# Tuning an antibody against a pyridoxamine 5'-phosphate oxidase family protein

The target is a pyridoxamine 5'-phosphate oxidase family protein from Hymenobacteraceae.

Target sequence: MLGELNQTQIDYVLRSQAVGRLGCCAGGQVYIVPITYVYEDPYIYGHTKEGLKVNMMRKNPHVCFEVDIIQNLANWQSVILQGEYEELSGQENQQALEIIKSRITPLLSSEFILPAASPDIHHSITASRLVRVSYRILINHKTGRYEKR

Starting antibody Fv, numbered sequentially along each chain: VH: EVQLQESGPSLVKPSQTLSLTCSVTGDSLRSGQLSWIRKFPGNKLEYMGYIDLNDLTYYHPSLKSRISITRDTSKNQHYLQLSSVTTEDTATYYCANRSGEYWGEGTLVTVSA VL: DIVLTQSPATLSVTPGDSVSLSCRASQSVYHKLHWYQQKSHESPRLLIKYTDVLESGIPSRFSGSGSGTDFTLSINSVETEDFGMYFCQQDEKEPFTFGGGTKLEIK

All structures and binding outcomes here are computed predictions, not measurements.

## 1. Heavy-chain R30L/Y58F

In simulations, the R30L/Y58F candidate binds less favorably than the starting design, which remains our template. Arg30 in CDR-H1 forms a salt bridge with target Glu84, which uncharged leucine cannot replace. In CDR-H2, Tyr58 rests against target Gln91, while Phe58 only grazes it. Either loss could be responsible.

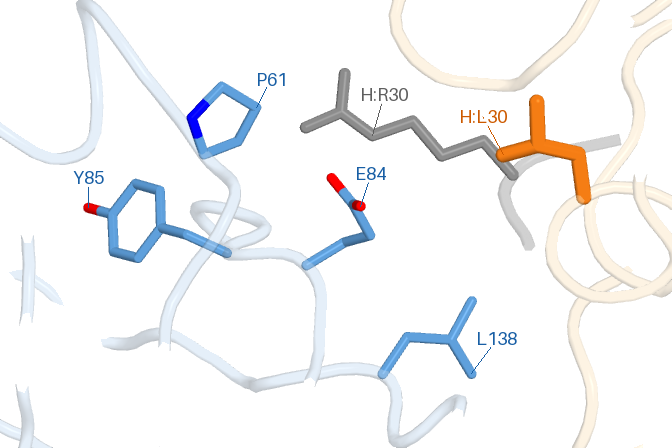
Heavy-chain R30L near target Glu84 and Leu138, with the old side chain gray, the new one orange and target residues blue. The close-ups each come from a single predicted structure, whose polar contacts are dashed; the discussion ignores those that don't recur across predictions.

## 2. Heavy-chain D52E/Y58K

Following D52E/Y58K, predicted binding is reduced, and the template stays. Asp52 in CDR-H2 pairs with target Arg136 despite lying near the like-charged target Glu92. The longer Glu52 loses the salt bridge but keeps the unfavorable neighbor. Lys58 still meets target Gln91, so the broken bridge is the more visible suspect, though neither mutation is tested alone.

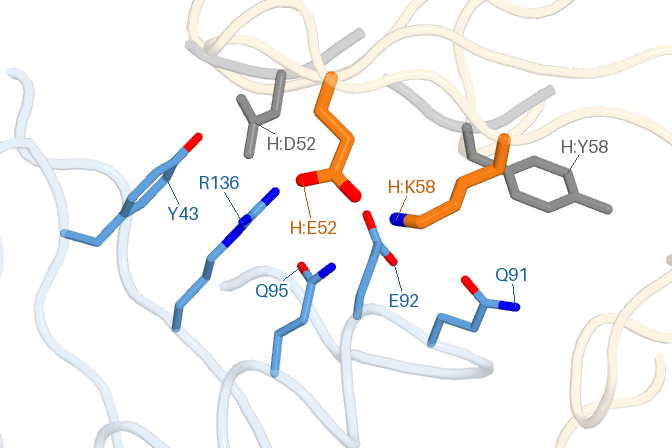
Heavy-chain D52E/Y58K with target Gln91, Glu92 and Arg136.

## 3. Heavy-chain Y50R and light-chain Y50R

The double Y50R mutant should bind far less avidly than the template and is dropped. The heavy-chain tyrosine lies against target Glu92, and the light-chain one against target Arg58 and Glu87. Arginines might seem suited to those acids, but both rings are lost and one new charge could face target Arg58. The candidate has no reliably predicted pose, so this explanation is tentative.

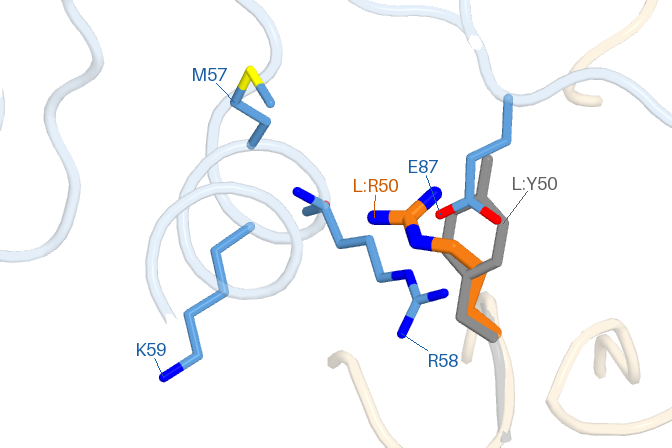
Light-chain Y50R laid onto the template's pose, beside target Arg58 and Glu87.

## 4. Heavy-chain Y58A

The modelled interface after Y58A is plausibly less stable, so Tyr58 stays. Alanine hardly reaches target Gln91, and a backbone hydrogen bond between light-chain Glu92 and target Gly90 also disappears. This single mutation suggests that the tyrosine helps seat the antibody at the start of the target's helix.

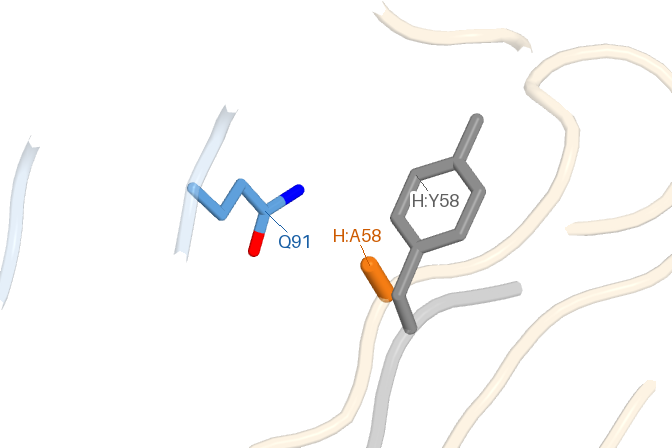
Heavy-chain Y58A beside target Gln91.

## 5. Light-chain K32S

The K32S candidate binds far less favorably in simulations, and the template is unchanged. Lys32 in CDR-L1 hydrogen-bonds to target Ser89 and the backbone of target Leu88. Serine is probably too short to do the same, although no dependable pose emerges to confirm it.

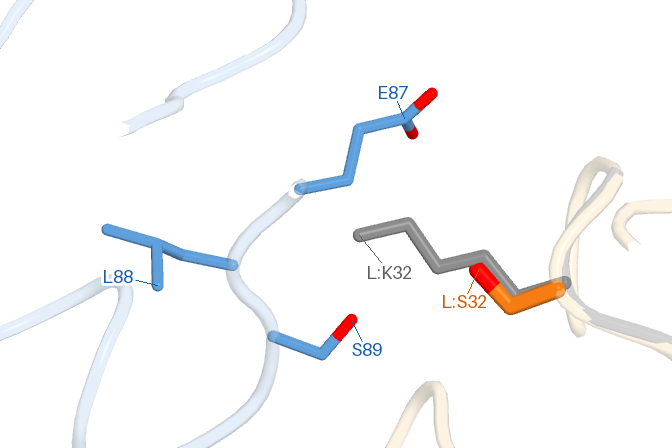
Light-chain K32S laid onto the template's pose, near target Glu87, Leu88 and Ser89.

## 6. Heavy-chain S99R

With S99R, predicted binding is enhanced, and this candidate becomes the template. Ser99 in CDR-H3 has no lasting contact with the target. Arginine reaches across to lie against target Pro61 and form a salt bridge with target Glu84. That added reach and complementary charge apparently outweigh the loss of some CDR-H1 packing on target Leu138 and Ile139.

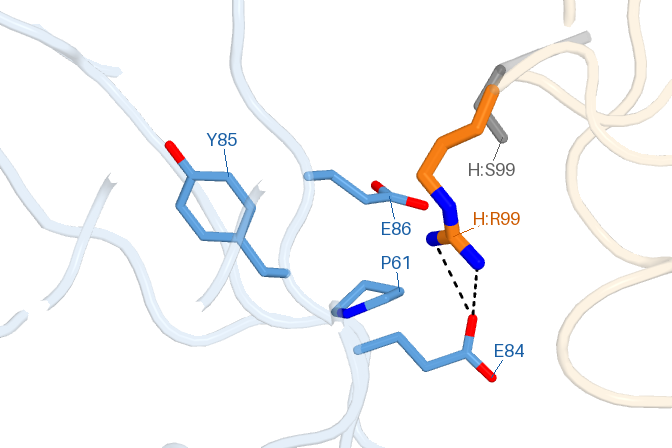
Heavy-chain S99R with target Pro61, Glu84, Tyr85 and Glu86.

## 7. Heavy-chain L56R

The L56R mutant should bind about as well as the template and is not carried forward. Leu56 in CDR-H2 only brushes the target's helix, whereas arginine packs against target Gln95 and pairs with target Glu40. However, heavy-chain Tyr50 and Thr57 lose their hydrogen bonds to target Gln91, so the gains and losses may cancel.

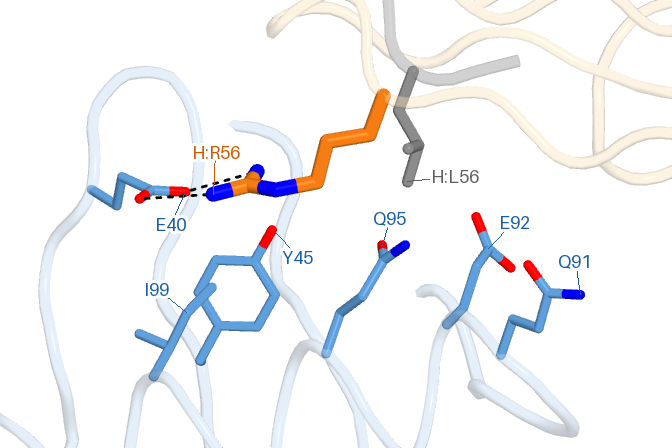
Heavy-chain L56R with target Glu40, Gln91 and Gln95.

## 8. Heavy-chain R30T/N54R

After R30T/N54R, the computed interface is plausibly more stable, and both mutations join the template. Asn54 in CDR-H2 merely skims the target. Arg54 forms a salt bridge with target Glu40, hydrogen-bonds to the backbone of target Asp41 and leans on target Tyr43.

Thr30 gives up its predecessor's bridge to target Glu84, but heavy-chain Arg99 now also serves that acid, which may make the loss affordable. The two mutations' contributions cannot be separated.

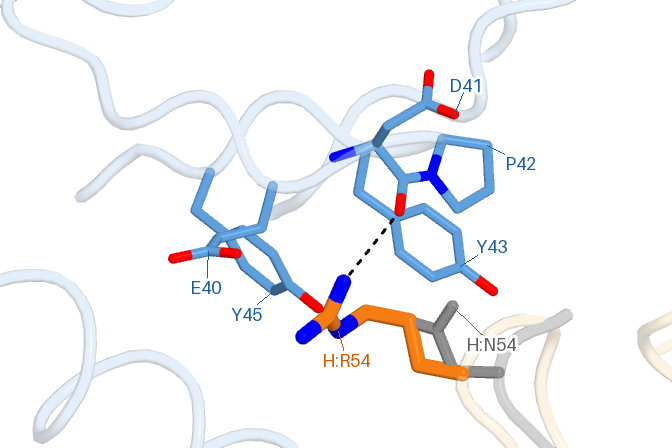
Heavy-chain N54R with target Glu40, Asp41 and Tyr43.

## 9. Heavy-chain Q33G/R99Q

Simulations have the Q33G/R99Q candidate binding less favorably than the template, so it is set aside. Glycine removes the hydrogen bonds from Gln33 in CDR-H1 to target Tyr43 and Glu86. Gln99 picks up target Glu86 but abandons target Pro61 and the salt bridge to target Glu84. One neutral partner seems poor compensation for the combined losses.

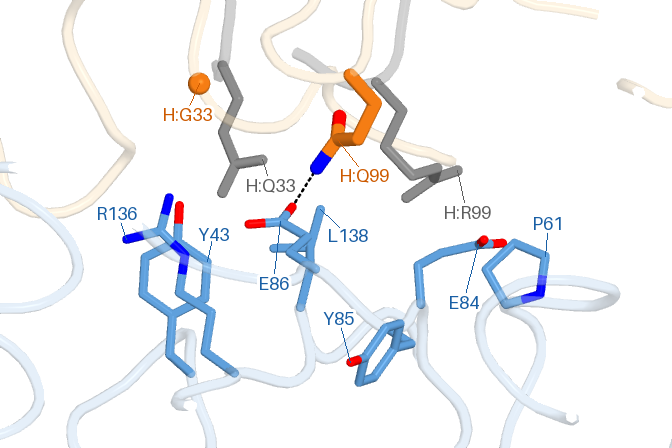
Heavy-chain Q33G/R99Q with target Tyr43, Pro61, Glu84 and Glu86.

## 10. Light-chain E92L

Following E92L, predicted binding is essentially unaltered, and the template keeps its glutamate. In this CDR-L3 position, both side chains make only glancing contact with target Ser89 and Gly90. That may be why trading charge for hydrophobicity matters so little.

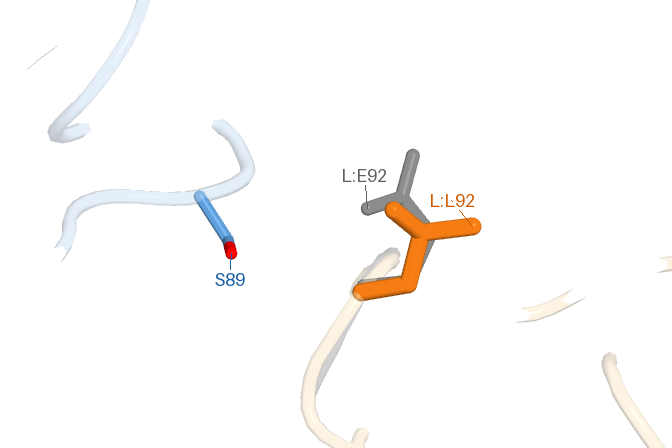
Light-chain E92L beside target Ser89.

## 11. Heavy-chain L29P

The L29P mutant should bind much as the template does, so Leu29 stays. Leucine in CDR-H1 rests on target Asn140, and proline keeps that contact while adding target Leu138. Meanwhile, heavy-chain Arg99 loses some packing on target Glu84. The position appears tolerant of a quite different nonpolar shape.

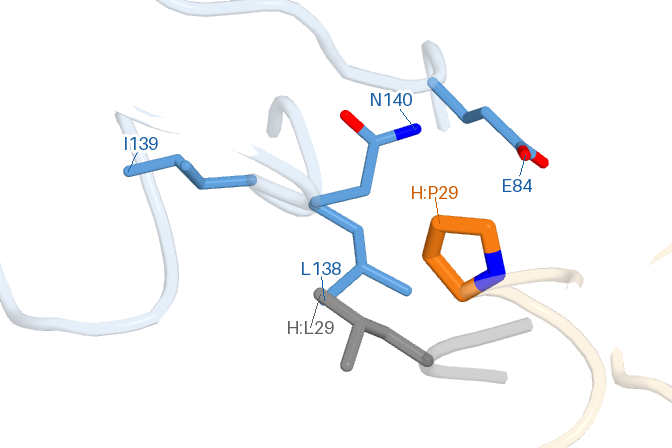
Heavy-chain L29P with target Leu138, Ile139 and Asn140.

## 12. Heavy-chain R54F/T57Q

The modelled interface after R54F/T57Q is plausibly far less stable, and the template stands. Phe54 lies against target Pro42 and Tyr43 but cannot reproduce arginine's salt bridge to target Glu40 or hydrogen bond to target Asp41. Neighboring heavy-chain Leu53 also loses its backbone bond to target Tyr43. Gln57 preserves threonine's backbone bond to target Gln91, so suspicion falls on position 54, though it is not isolated.

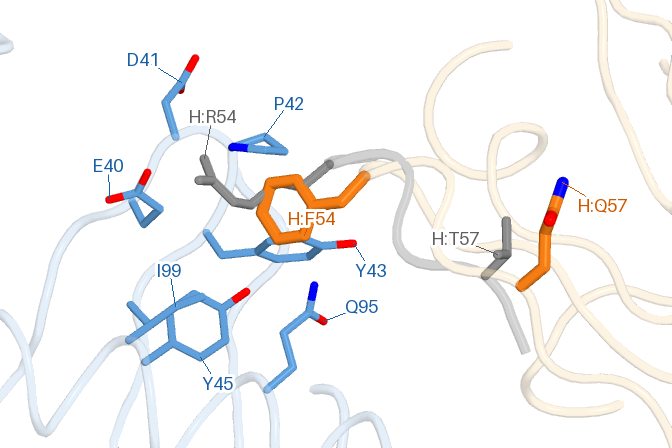
Heavy-chain R54F/T57Q with target Glu40, Asp41, Pro42 and Tyr43.

## 13. Heavy-chain L29M and light-chain D91Y

In simulations, the L29M/D91Y candidate binds about as favorably as the template and is not adopted. Like proline, heavy-chain Met29 adds target Leu138 to the existing contact with target Asn140. Light-chain position 91 in CDR-L3 bonds to target Ser89 through its backbone, which tyrosine can offer just as aspartate does.

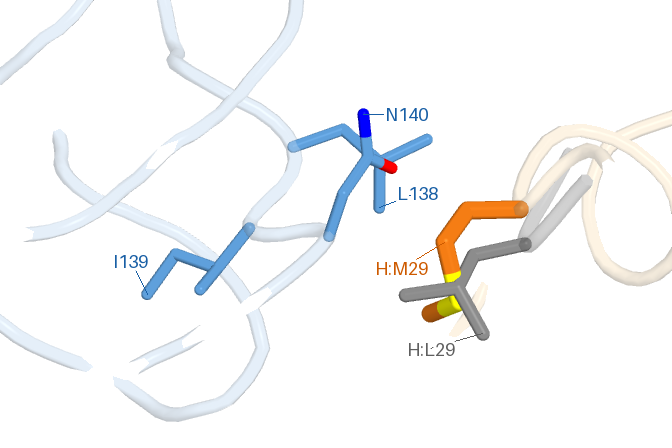
Heavy-chain L29M with target Leu138 and Asn140.

## 14. Heavy-chain T30K/S31I

Following T30K/S31I, predicted binding is enhanced, and both CDR-H1 mutations are kept. Like threonine, Lys30 sits loosely by target Glu84 and Leu138, and it also brushes target His62 and Asn140. Ile31 just reaches target Leu138, where serine had no steady contact.

Such light touches do not explain the gain well. It may be indirect: heavy-chain Gln33 switches its hydrogen bonds from target Tyr43 and Glu86 to target Glu92 and Arg136, and heavy-chain Arg54 gains packing on target Glu40.

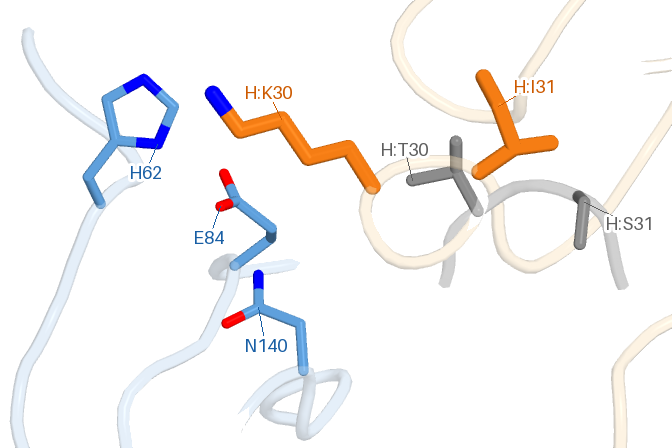
Heavy-chain T30K/S31I, with the previous binder laid onto the new pose, near target His62, Glu84 and Asn140.

## What this target wants

The best design is candidate 14, which differs from the start by heavy-chain R30K/S31I/N54R/S99R. It is predicted to bind far better than the starting antibody, with a confidently modelled interface.

Final sequence: VH: EVQLQESGPSLVKPSQTLSLTCSVTGDSLKIGQLSWIRKFPGNKLEYMGYIDLRDLTYYHPSLKSRISITRDTSKNQHYLQLSSVTTEDTATYYCANRRGEYWGEGTLVTVSA VL: DIVLTQSPATLSVTPGDSVSLSCRASQSVYHKLHWYQQKSHESPRLLIKYTDVLESGIPSRFSGSGSGTDFTLSINSVETEDFGMYFCQQDEKEPFTFGGGTKLEIK

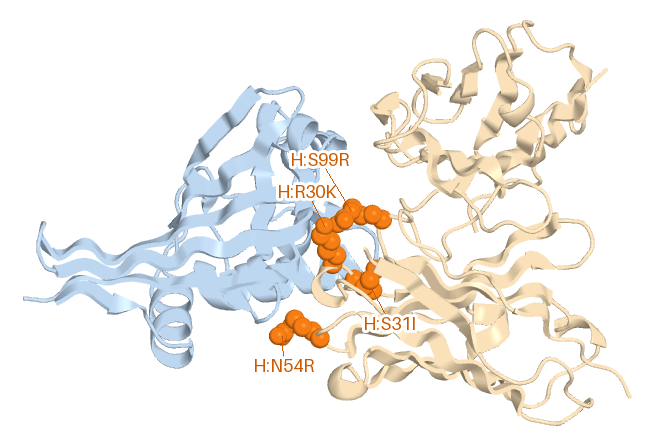
The final complex, with the target pale blue, the antibody pale orange and side chains that differ from the start as orange spheres.

The predictions favor long, positive side chains that reach the target's acids: heavy-chain Arg54 for Glu40, Arg99 for Glu84 and the original Arg98 for Glu92. They also favor keeping light-chain Lys32 by target Leu88 and Ser89, and the short, acidic heavy-chain Asp52 opposite target Arg136. Heavy-chain Tyr58, both Tyr50 residues and the hydrogen-bonding heavy-chain Gln33 look worth preserving, although only Tyr58 was tested alone.

Heavy-chain position 29 and light-chain positions 91 and 92 appear tolerant of the swaps tried. The changes to avoid, by these predictions, are shortening light-chain Lys32 or heavy-chain Tyr58, removing the charge at heavy-chain 54 or 99, and replacing both Tyr50 rings with arginine. A new salt bridge seems to pay only when it adds more than it disturbs.